# A minibinder against a nuclear transport factor 2 family protein

The binder covers a surface where helix meets sheet on a nuclear transport factor 2 family protein from Litorivivens sp. One side is the target's first helix, carrying aromatic and charged side chains; the other is a run of strands offering hydrophobic side chains and backbone hydrogen bonds. All structures and binding outcomes here come from prediction rather than experiment.

Target: MDIIALFKAYAEAFELTYEDDDWSRLEPHFAPQACYLPGNGQTLNGREKVIAYLRDNVNKIDRRFDSRAPSLVDAAITDNQFKLTWRAEYKKEGLPDLVIGGLEIATFEDGRIVHLEDIYEPEVVAGFEWWMSEYGDRLV

Starting binder: QEQTLLDIVIQMLRDNNFDIPDDIDRDRLAEMIEEVKKDERGFARFTGKSSIFDLISEISPLAEAVRRRLRR

A model of the two together, with the target as the first chain:
């Protein structure tokens, strides 16, 4: 099982989905029973809930910024898991940049994601919450 | 059996029929990877990228940029 190719296909599908809002495109990338831990203490069980959460989160946060500049910090493969350490600068005209980053772990079975997890350091979470409390009203 | 970013880049170079010169060791390759990651003109071509999930697509350009430096 080529973990890099599988995760790359998912990432490419997500980019297209972000552009045209066709979230059904993501369905074949997830196992029906896929589980997502988005890093806020929630657990989303089942492919439909995972995709709905991703869509809602993109609409609530990502689409409200003018641009994002993601950077690869590190990557690793362990067995059937792809681990991605990432950083992103979110930009909105007239506001300070929002910098966040974390670790994403995708676990694959039979060519599909069965478990997706986002892990953030506490200071990253606190920084995000502070930024949103100060400037979130101006992200129209 | 962890593959690090360095291992992944080495494997991609080999998969694309590029043999790493015998006089280039792992420490030097790791340094090249870090140099490429910092060179915005040579690596960061994702201005306007809209999804953090697209970050894995950067590993192939990273390997190609390392390949170009190895050729001079």
């Amino acid at each position: 099982m080529d973990i890099i190719a599988l995760f790359k296909a998912y990432a490419e599908a997500f980019e297209l989905t972000y552009e045209d809002d066709d979230w059904s495109r993501l369905e074949p990338h997830f196992a029906p029973q896929a589980c997502y831990l988005p890093g806020n203490g929630q657990t989303l069980n089942g492919r439909e809930k995972v995709i709905a959460y991703l869509r809602d989160n993109v609409n609530k946060i990502d689409r409200r910024f003018d641009s994002r500049a993601p950077s690869l910090v590190d990557a690793a493969i362990t067995d059937n898991q792809f681990k991605l350490t990432w950083r992103a600068e979110y930009k909105k005209e007239g506001l300070p940049d929002l910098v966040i980053g974390g670790l994403e772990i995708a676990t694959f079975e039979d060519g599909r994601i069965v478990h997706l997890e986002d892990i953030y350091e506490p200071e990253v979470v606190a920084g995000f919450e502070w930024w949103m409390s100060e400037y979130g009203d101006r992200l129209v | 059996q962890e593959q690090t970013l360095l291992d992944i880049v080495i494997q991609m170079l080999r998969d694309n029929n590029f043999d790493i010169p015998d006089d280039i060791d792992r420490d030097r390759l790791a340094e090249m990877i870090e140099e490429v990651k910092k060179d915005e003109r040579g690596f960061a071509r994702f201005t306007g990228k809209s999804s953090i999930f697209d970050l894995i697509s950067e590993i192939s350009p990273l390997a190609e940029a390392v390949r170009r430096r190895l050729r001079r």

The 72-residue binder lays its N-terminus along the target's strand around Ala75 and Ile77, while its third helix reaches between target Phe7 and Trp86. Each round is built on the best design so far and compared with it.

## The N-terminus and the entry to helix 3

Round 1 tries E2F and Q3R, and the variant comes out behind in the prediction. Binder Glu2 rests against target Ala76, and Gln3 pairs its backbone with Ile77. After the replacements the binder cannot be placed reliably, so there are no new contacts to interpret.

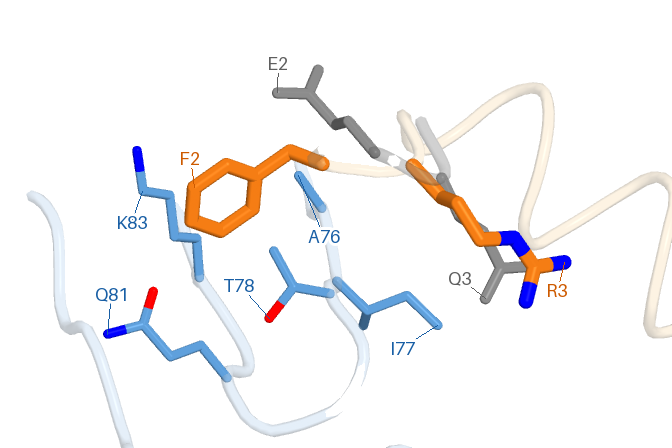
E2F and Q3R near target Ala76, Ile77 and Lys83, with old side chains gray, new ones orange and target residues blue. These views use one predicted model apiece and draw its polar contacts as dashes; the text goes by what most predictions agree on, which may be fewer bonds.

In round 2, S51I, F53Y and D54A leave the prediction about level. Where binder Ser51 only grazes the target, isoleucine meets Arg68, Trp86 and Tyr90. Position 53 moves from target Phe14, Leu54 and Glu104 to Ala11, Glu12 and Glu15, and Ala54 removes a negative charge near Glu15. The pose shifts, perhaps trading gains for losses, and the starting design stays.

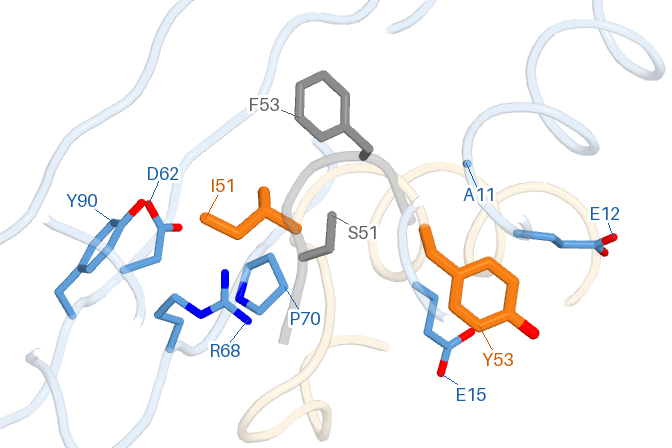
S51I and F53Y with target Ala11, Glu15, Arg68 and Tyr90.

Round 3 combines S50F, F53Y and D54Y, again with little predicted difference. Binder Phe50 keeps serine's contacts with target Tyr18 and Arg68 and adds Phe14, Glu15, Val58 and Asp62. Tyr53, however, settles for Ala11, and Tyr54 finds no lasting partner. None is kept.

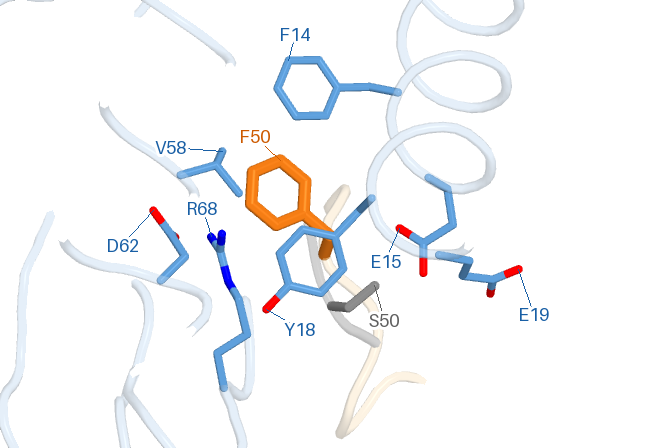
S50F among target Phe14, Tyr18, Val58 and Arg68.

With T4V and F46V, round 4 falls behind in the prediction. Binder Thr4 only brushes target Ala75, and Phe46 has no regular partner there, yet the variant's placement becomes uncertain. The contacts do not explain this.

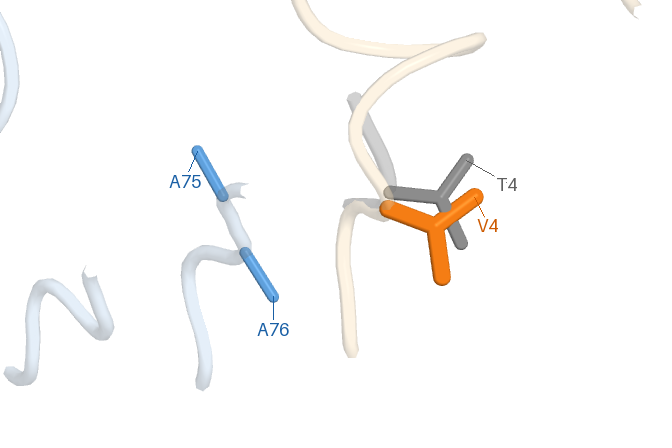
T4V beside target Ala75 and Ala76.

## Helix 3 against the target's first helix

Round 5 brings Q1S, V36I and S60D, and comes out ahead in the prediction. Position 1 stays peripheral and position 36 stays off the target. Binder Ser60 is just within reach of target Lys8, and aspartate there forms a salt bridge. That pairing plausibly helps, though it is not tested alone, and binder Phe53 also shifts toward target Tyr18 and Val58. All three replacements carry forward.

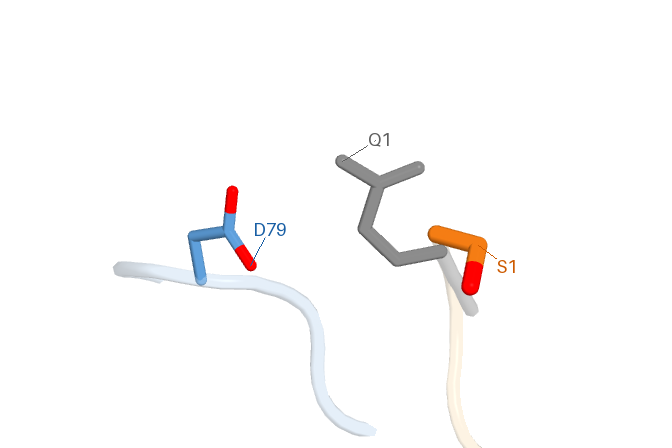
Q1S near target Asp79.

A44E, F53Y and D54E put round 6 behind in the prediction. Binder Tyr53 leaves target Tyr18, Val58 and Asp62 for Phe7, Ala11 and a hydrogen bond to Tyr10. Glu44 hardly reaches the target, while Glu54 brings its charge against target Glu15. Repulsion may contribute, as may weakened contact with target Pro70, Leu72 and Val73.

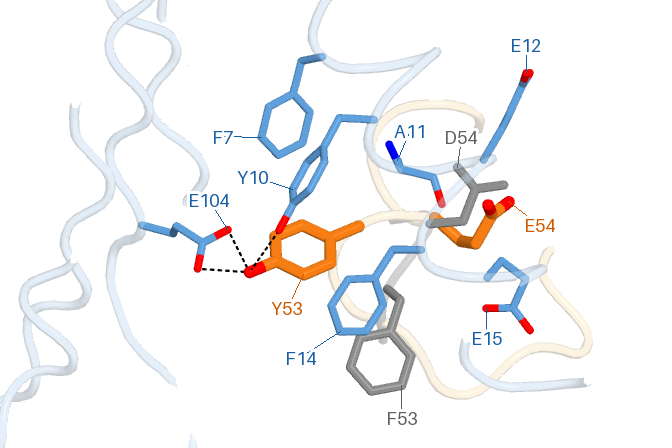
F53Y and D54E facing target Phe7, Tyr10, Phe14 and Glu15.

Round 7 makes G42L, F53E and I59L, and the prediction puts it ahead. Position 42 stays clear of the target, and position 59 loosens against target Leu72. Binder Glu53 lies against target Phe7, Tyr10, Ala11, Phe14 and Glu104, an odd home for an acid given that last neighbor's charge. Meanwhile, the backbones of binder Ser50 and Ser51 gain hydrogen bonds to target Arg68 and Glu15, respectively. Better seating of this loop may outweigh the repulsion. The three replacements join the best design so far.

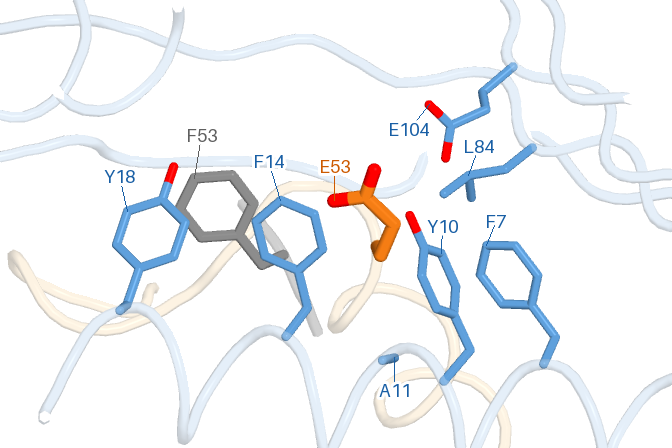
F53E among target Phe7, Tyr10, Phe14 and Glu104.

In round 8, I56V with R71S comes out ahead in the prediction, and both are kept. Binder Val56 holds isoleucine's contacts with target Phe7, Lys8 and Phe82 but releases Ile4, which binder Leu59 picks up. The shorter side chain may let the helix settle more comfortably. Position 71 is off the interface before and after, though an indirect effect remains possible.

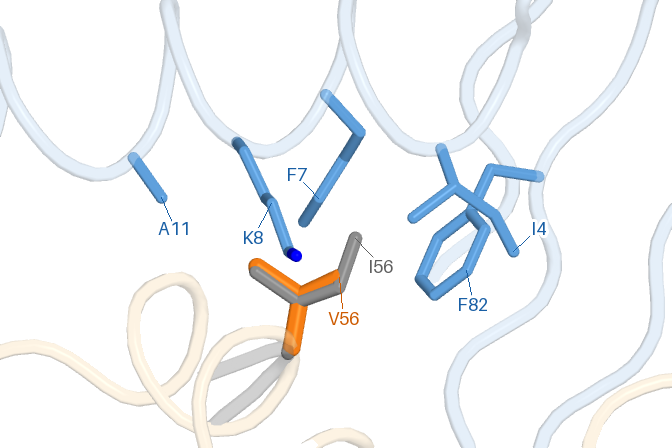
I56V with target Ile4, Phe7, Lys8 and Phe82.

## The loops and the strand edge

Round 9, with Q3M, S51I and L62I, lands far behind in the prediction. Binder Met3 preserves the backbone pairing with target Ile77, and Ile62 only skims Leu72. Ile51 adds contact with target Tyr18 and Arg68 but gives up serine's hydrogen bonds to Glu15. Ser51 lacks those bonds in the starting design, which may be why round 2 tolerates the same replacement. Binder Glu2 also loses a salt bridge it has acquired with target Lys83.

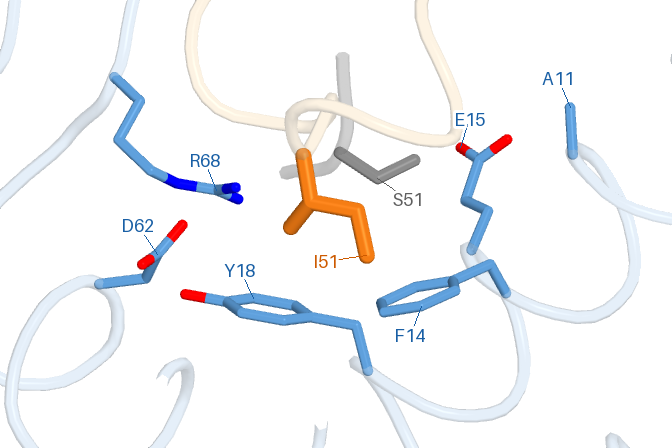
S51I near target Phe14, Glu15, Tyr18 and Arg68.

Round 10 introduces E40P, R41S and E58Q and comes out far behind in the prediction, with no dependable placement. Binder Glu40 and Arg41 make no lasting target contact, and Glu58 only grazes target Leu72. Proline might distort the binder's loop, but the contacts give no answer.

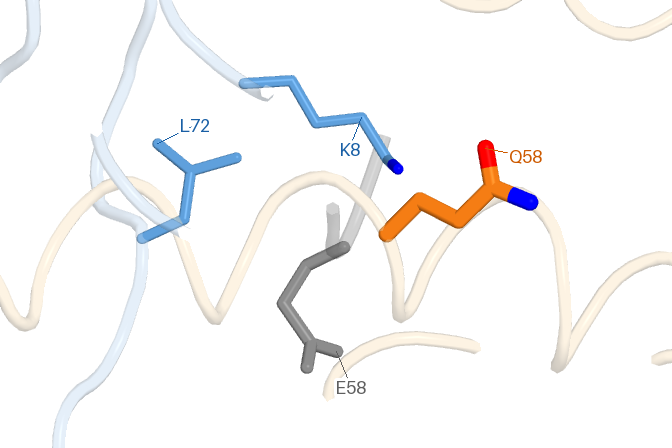
E58Q near target Lys8 and Leu72.

For round 11, Q3M, M12I and E58Q, the prediction is again behind the best design so far. Binder Met3 keeps glutamine's contacts with target Ile77, and neither Ile12 nor Gln58 engages the target. The losses echo round 9: binder Glu2 leaves target Ala76 and Lys83, and Ser51 loses its backbone bond to Glu15.

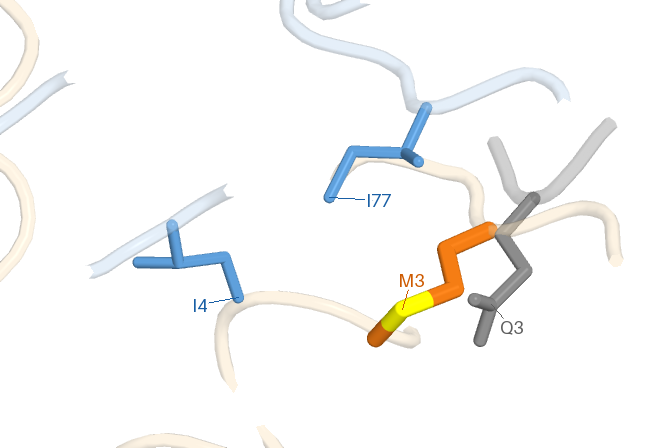
Q3M beside target Ile4 and Ile77.

## The face of the sheet and its rim

I8F and L55M leave round 12 far behind in the prediction. Binder Ile8 fits between target Ile4 and the Ala75–Ile77 stretch, while Leu55 covers Pro70, Ser71, Leu72, Leu84 and Trp86. The variant has no trustworthy pose. Both replacements remain hydrophobic, which suggests that shape matters at one or both sites.

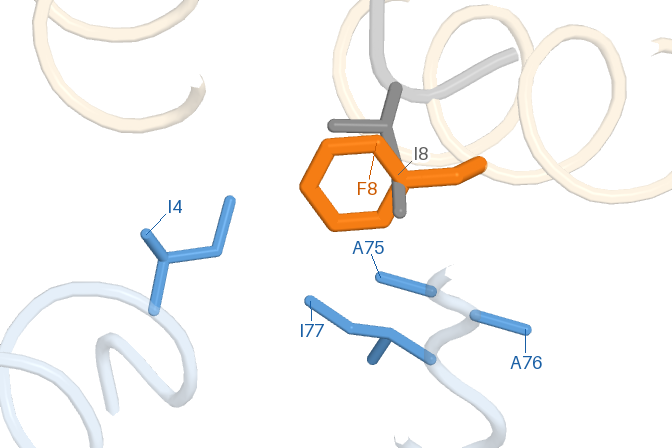
I8F against target Ile4, Ala75, Ala76 and Ile77.

Round 13 pairs G48D with D60R and comes out roughly even in the prediction. Binder position 48, previously unengaged, gains a backbone hydrogen bond with target Arg68, while Arg60 gives up the salt bridge to Lys8. These may offset each other, or the bridge may matter little. Neither replacement is adopted.

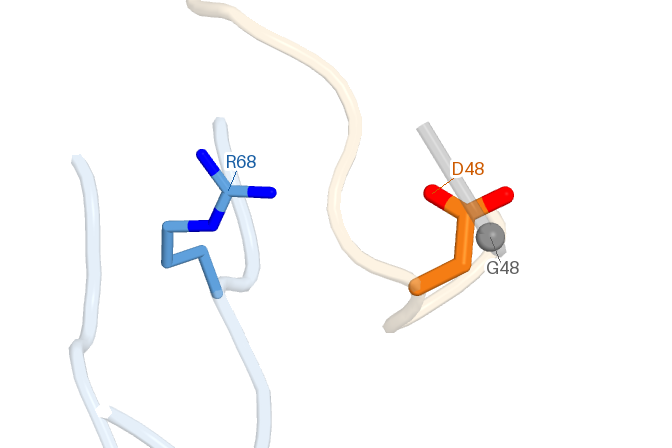
G48D next to target Arg68.

In round 14, E2I, K37M and K49E finish far behind in the prediction, with the binder's position unresolved. Isoleucine cannot make binder Glu2's salt bridge to target Lys83, and methionine lacks the amine with which Lys37 bonds to the backbone of target Val73. The charge at position 49 also reverses close to target Glu15 and Arg68. Any of these could contribute.

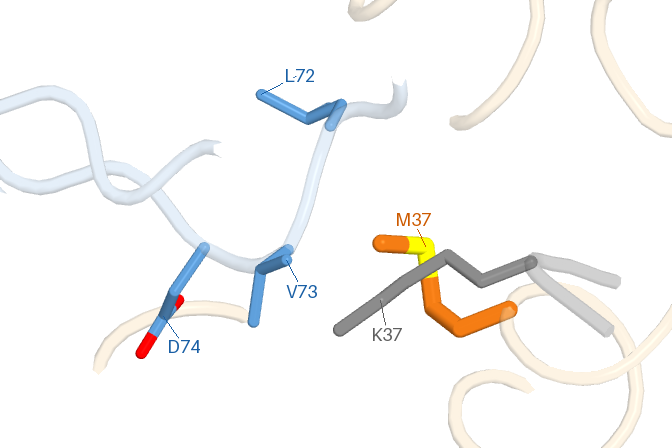
K37M, laid onto the earlier design's pose, beside target Leu72, Val73 and Asp74.

Round 15 tests T47E, D54A and E58Q, and the prediction hardly moves. Position 47 stays off the target. Two marginal contacts firm up: binder Ala54 rests on target Glu15, and Gln58 bonds to the backbone of Leu72. Binder Glu2 loses its bridge to Lys83, so neither that loss nor E58Q necessarily sets a design back. The best design so far stands.

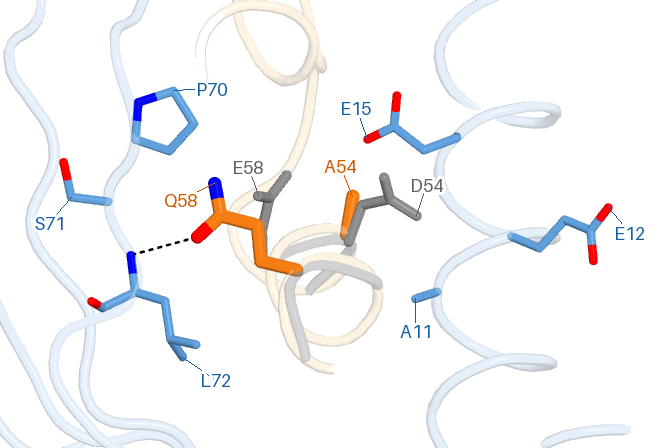
D54A and E58Q with target Ala11, Glu15, Pro70 and Leu72.

With T4W, L5R and K37W, round 16 comes out far behind in the prediction and cannot be positioned with confidence. Binder Leu5 pairs its backbone with target Ala75 and rests against it, with Thr4 close by, while Lys37 holds Val73. Added bulk and a new charge may crowd this strand edge.

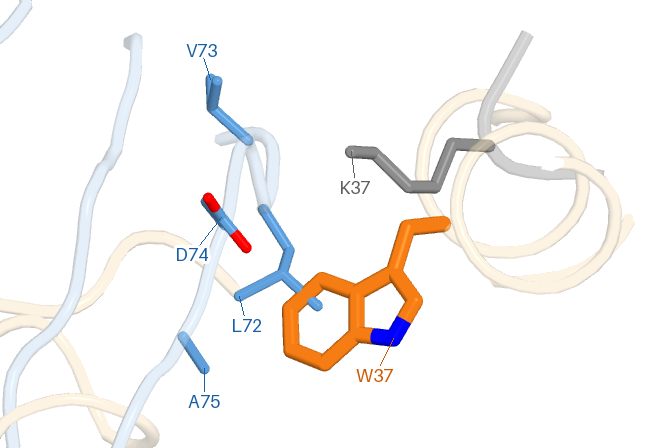
K37W, laid onto the earlier design's pose, beside target Leu72, Val73, Asp74 and Ala75.

## The whole interface

The best design overall comes from round 8 and carries Q1S, V36I, G42L, F53E, I56V, I59L, S60D and R71S. It comes out far ahead of the starting binder in the prediction, with a confidently modelled interface.

Final binder: SEQTLLDIVIQMLRDNNFDIPDDIDRDRLAEMIEEIKKDERLFARFTGKSSIEDLVSELDPLAEAVRRRLSR

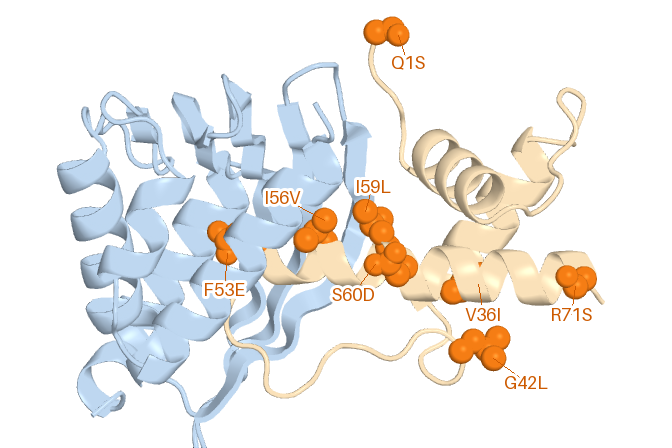
The final complex, with the target pale blue, the binder pale orange and side chains that differ from the start as orange spheres.

Because replacements come in groups, individual preferences are inferences. The predictions favor a binder whose Gln3 and Leu5 pair backbones with target Ile77 and Ala75, with Lys37 donating a hydrogen bond to Val73. They favor branched aliphatic side chains at the center: binder Ile8 against target Ile4 and Ile77, Ile52 and Leu55 around Trp86, Val56 against Phe7 and Phe82, and Leu59 on Ile4.

At the rim they favor small polar residues at binder positions 50 and 51, bonding to target Glu15 and Arg68. Glutamate serves at 53 despite nearby target Glu104. Binder Glu2 and Asp60 complement target Lys83 and Lys8, though each bridge can be lost in a variant that stays level.

The predictions disfavor combinations that put bulky side chains along the strand edge, reshape Ile8 and Leu55, remove the Lys37 amine, or press a longer acid against target Glu15. Even the binder's loop positions away from the target deserve care, since changes there accompany a loss of the predicted pose.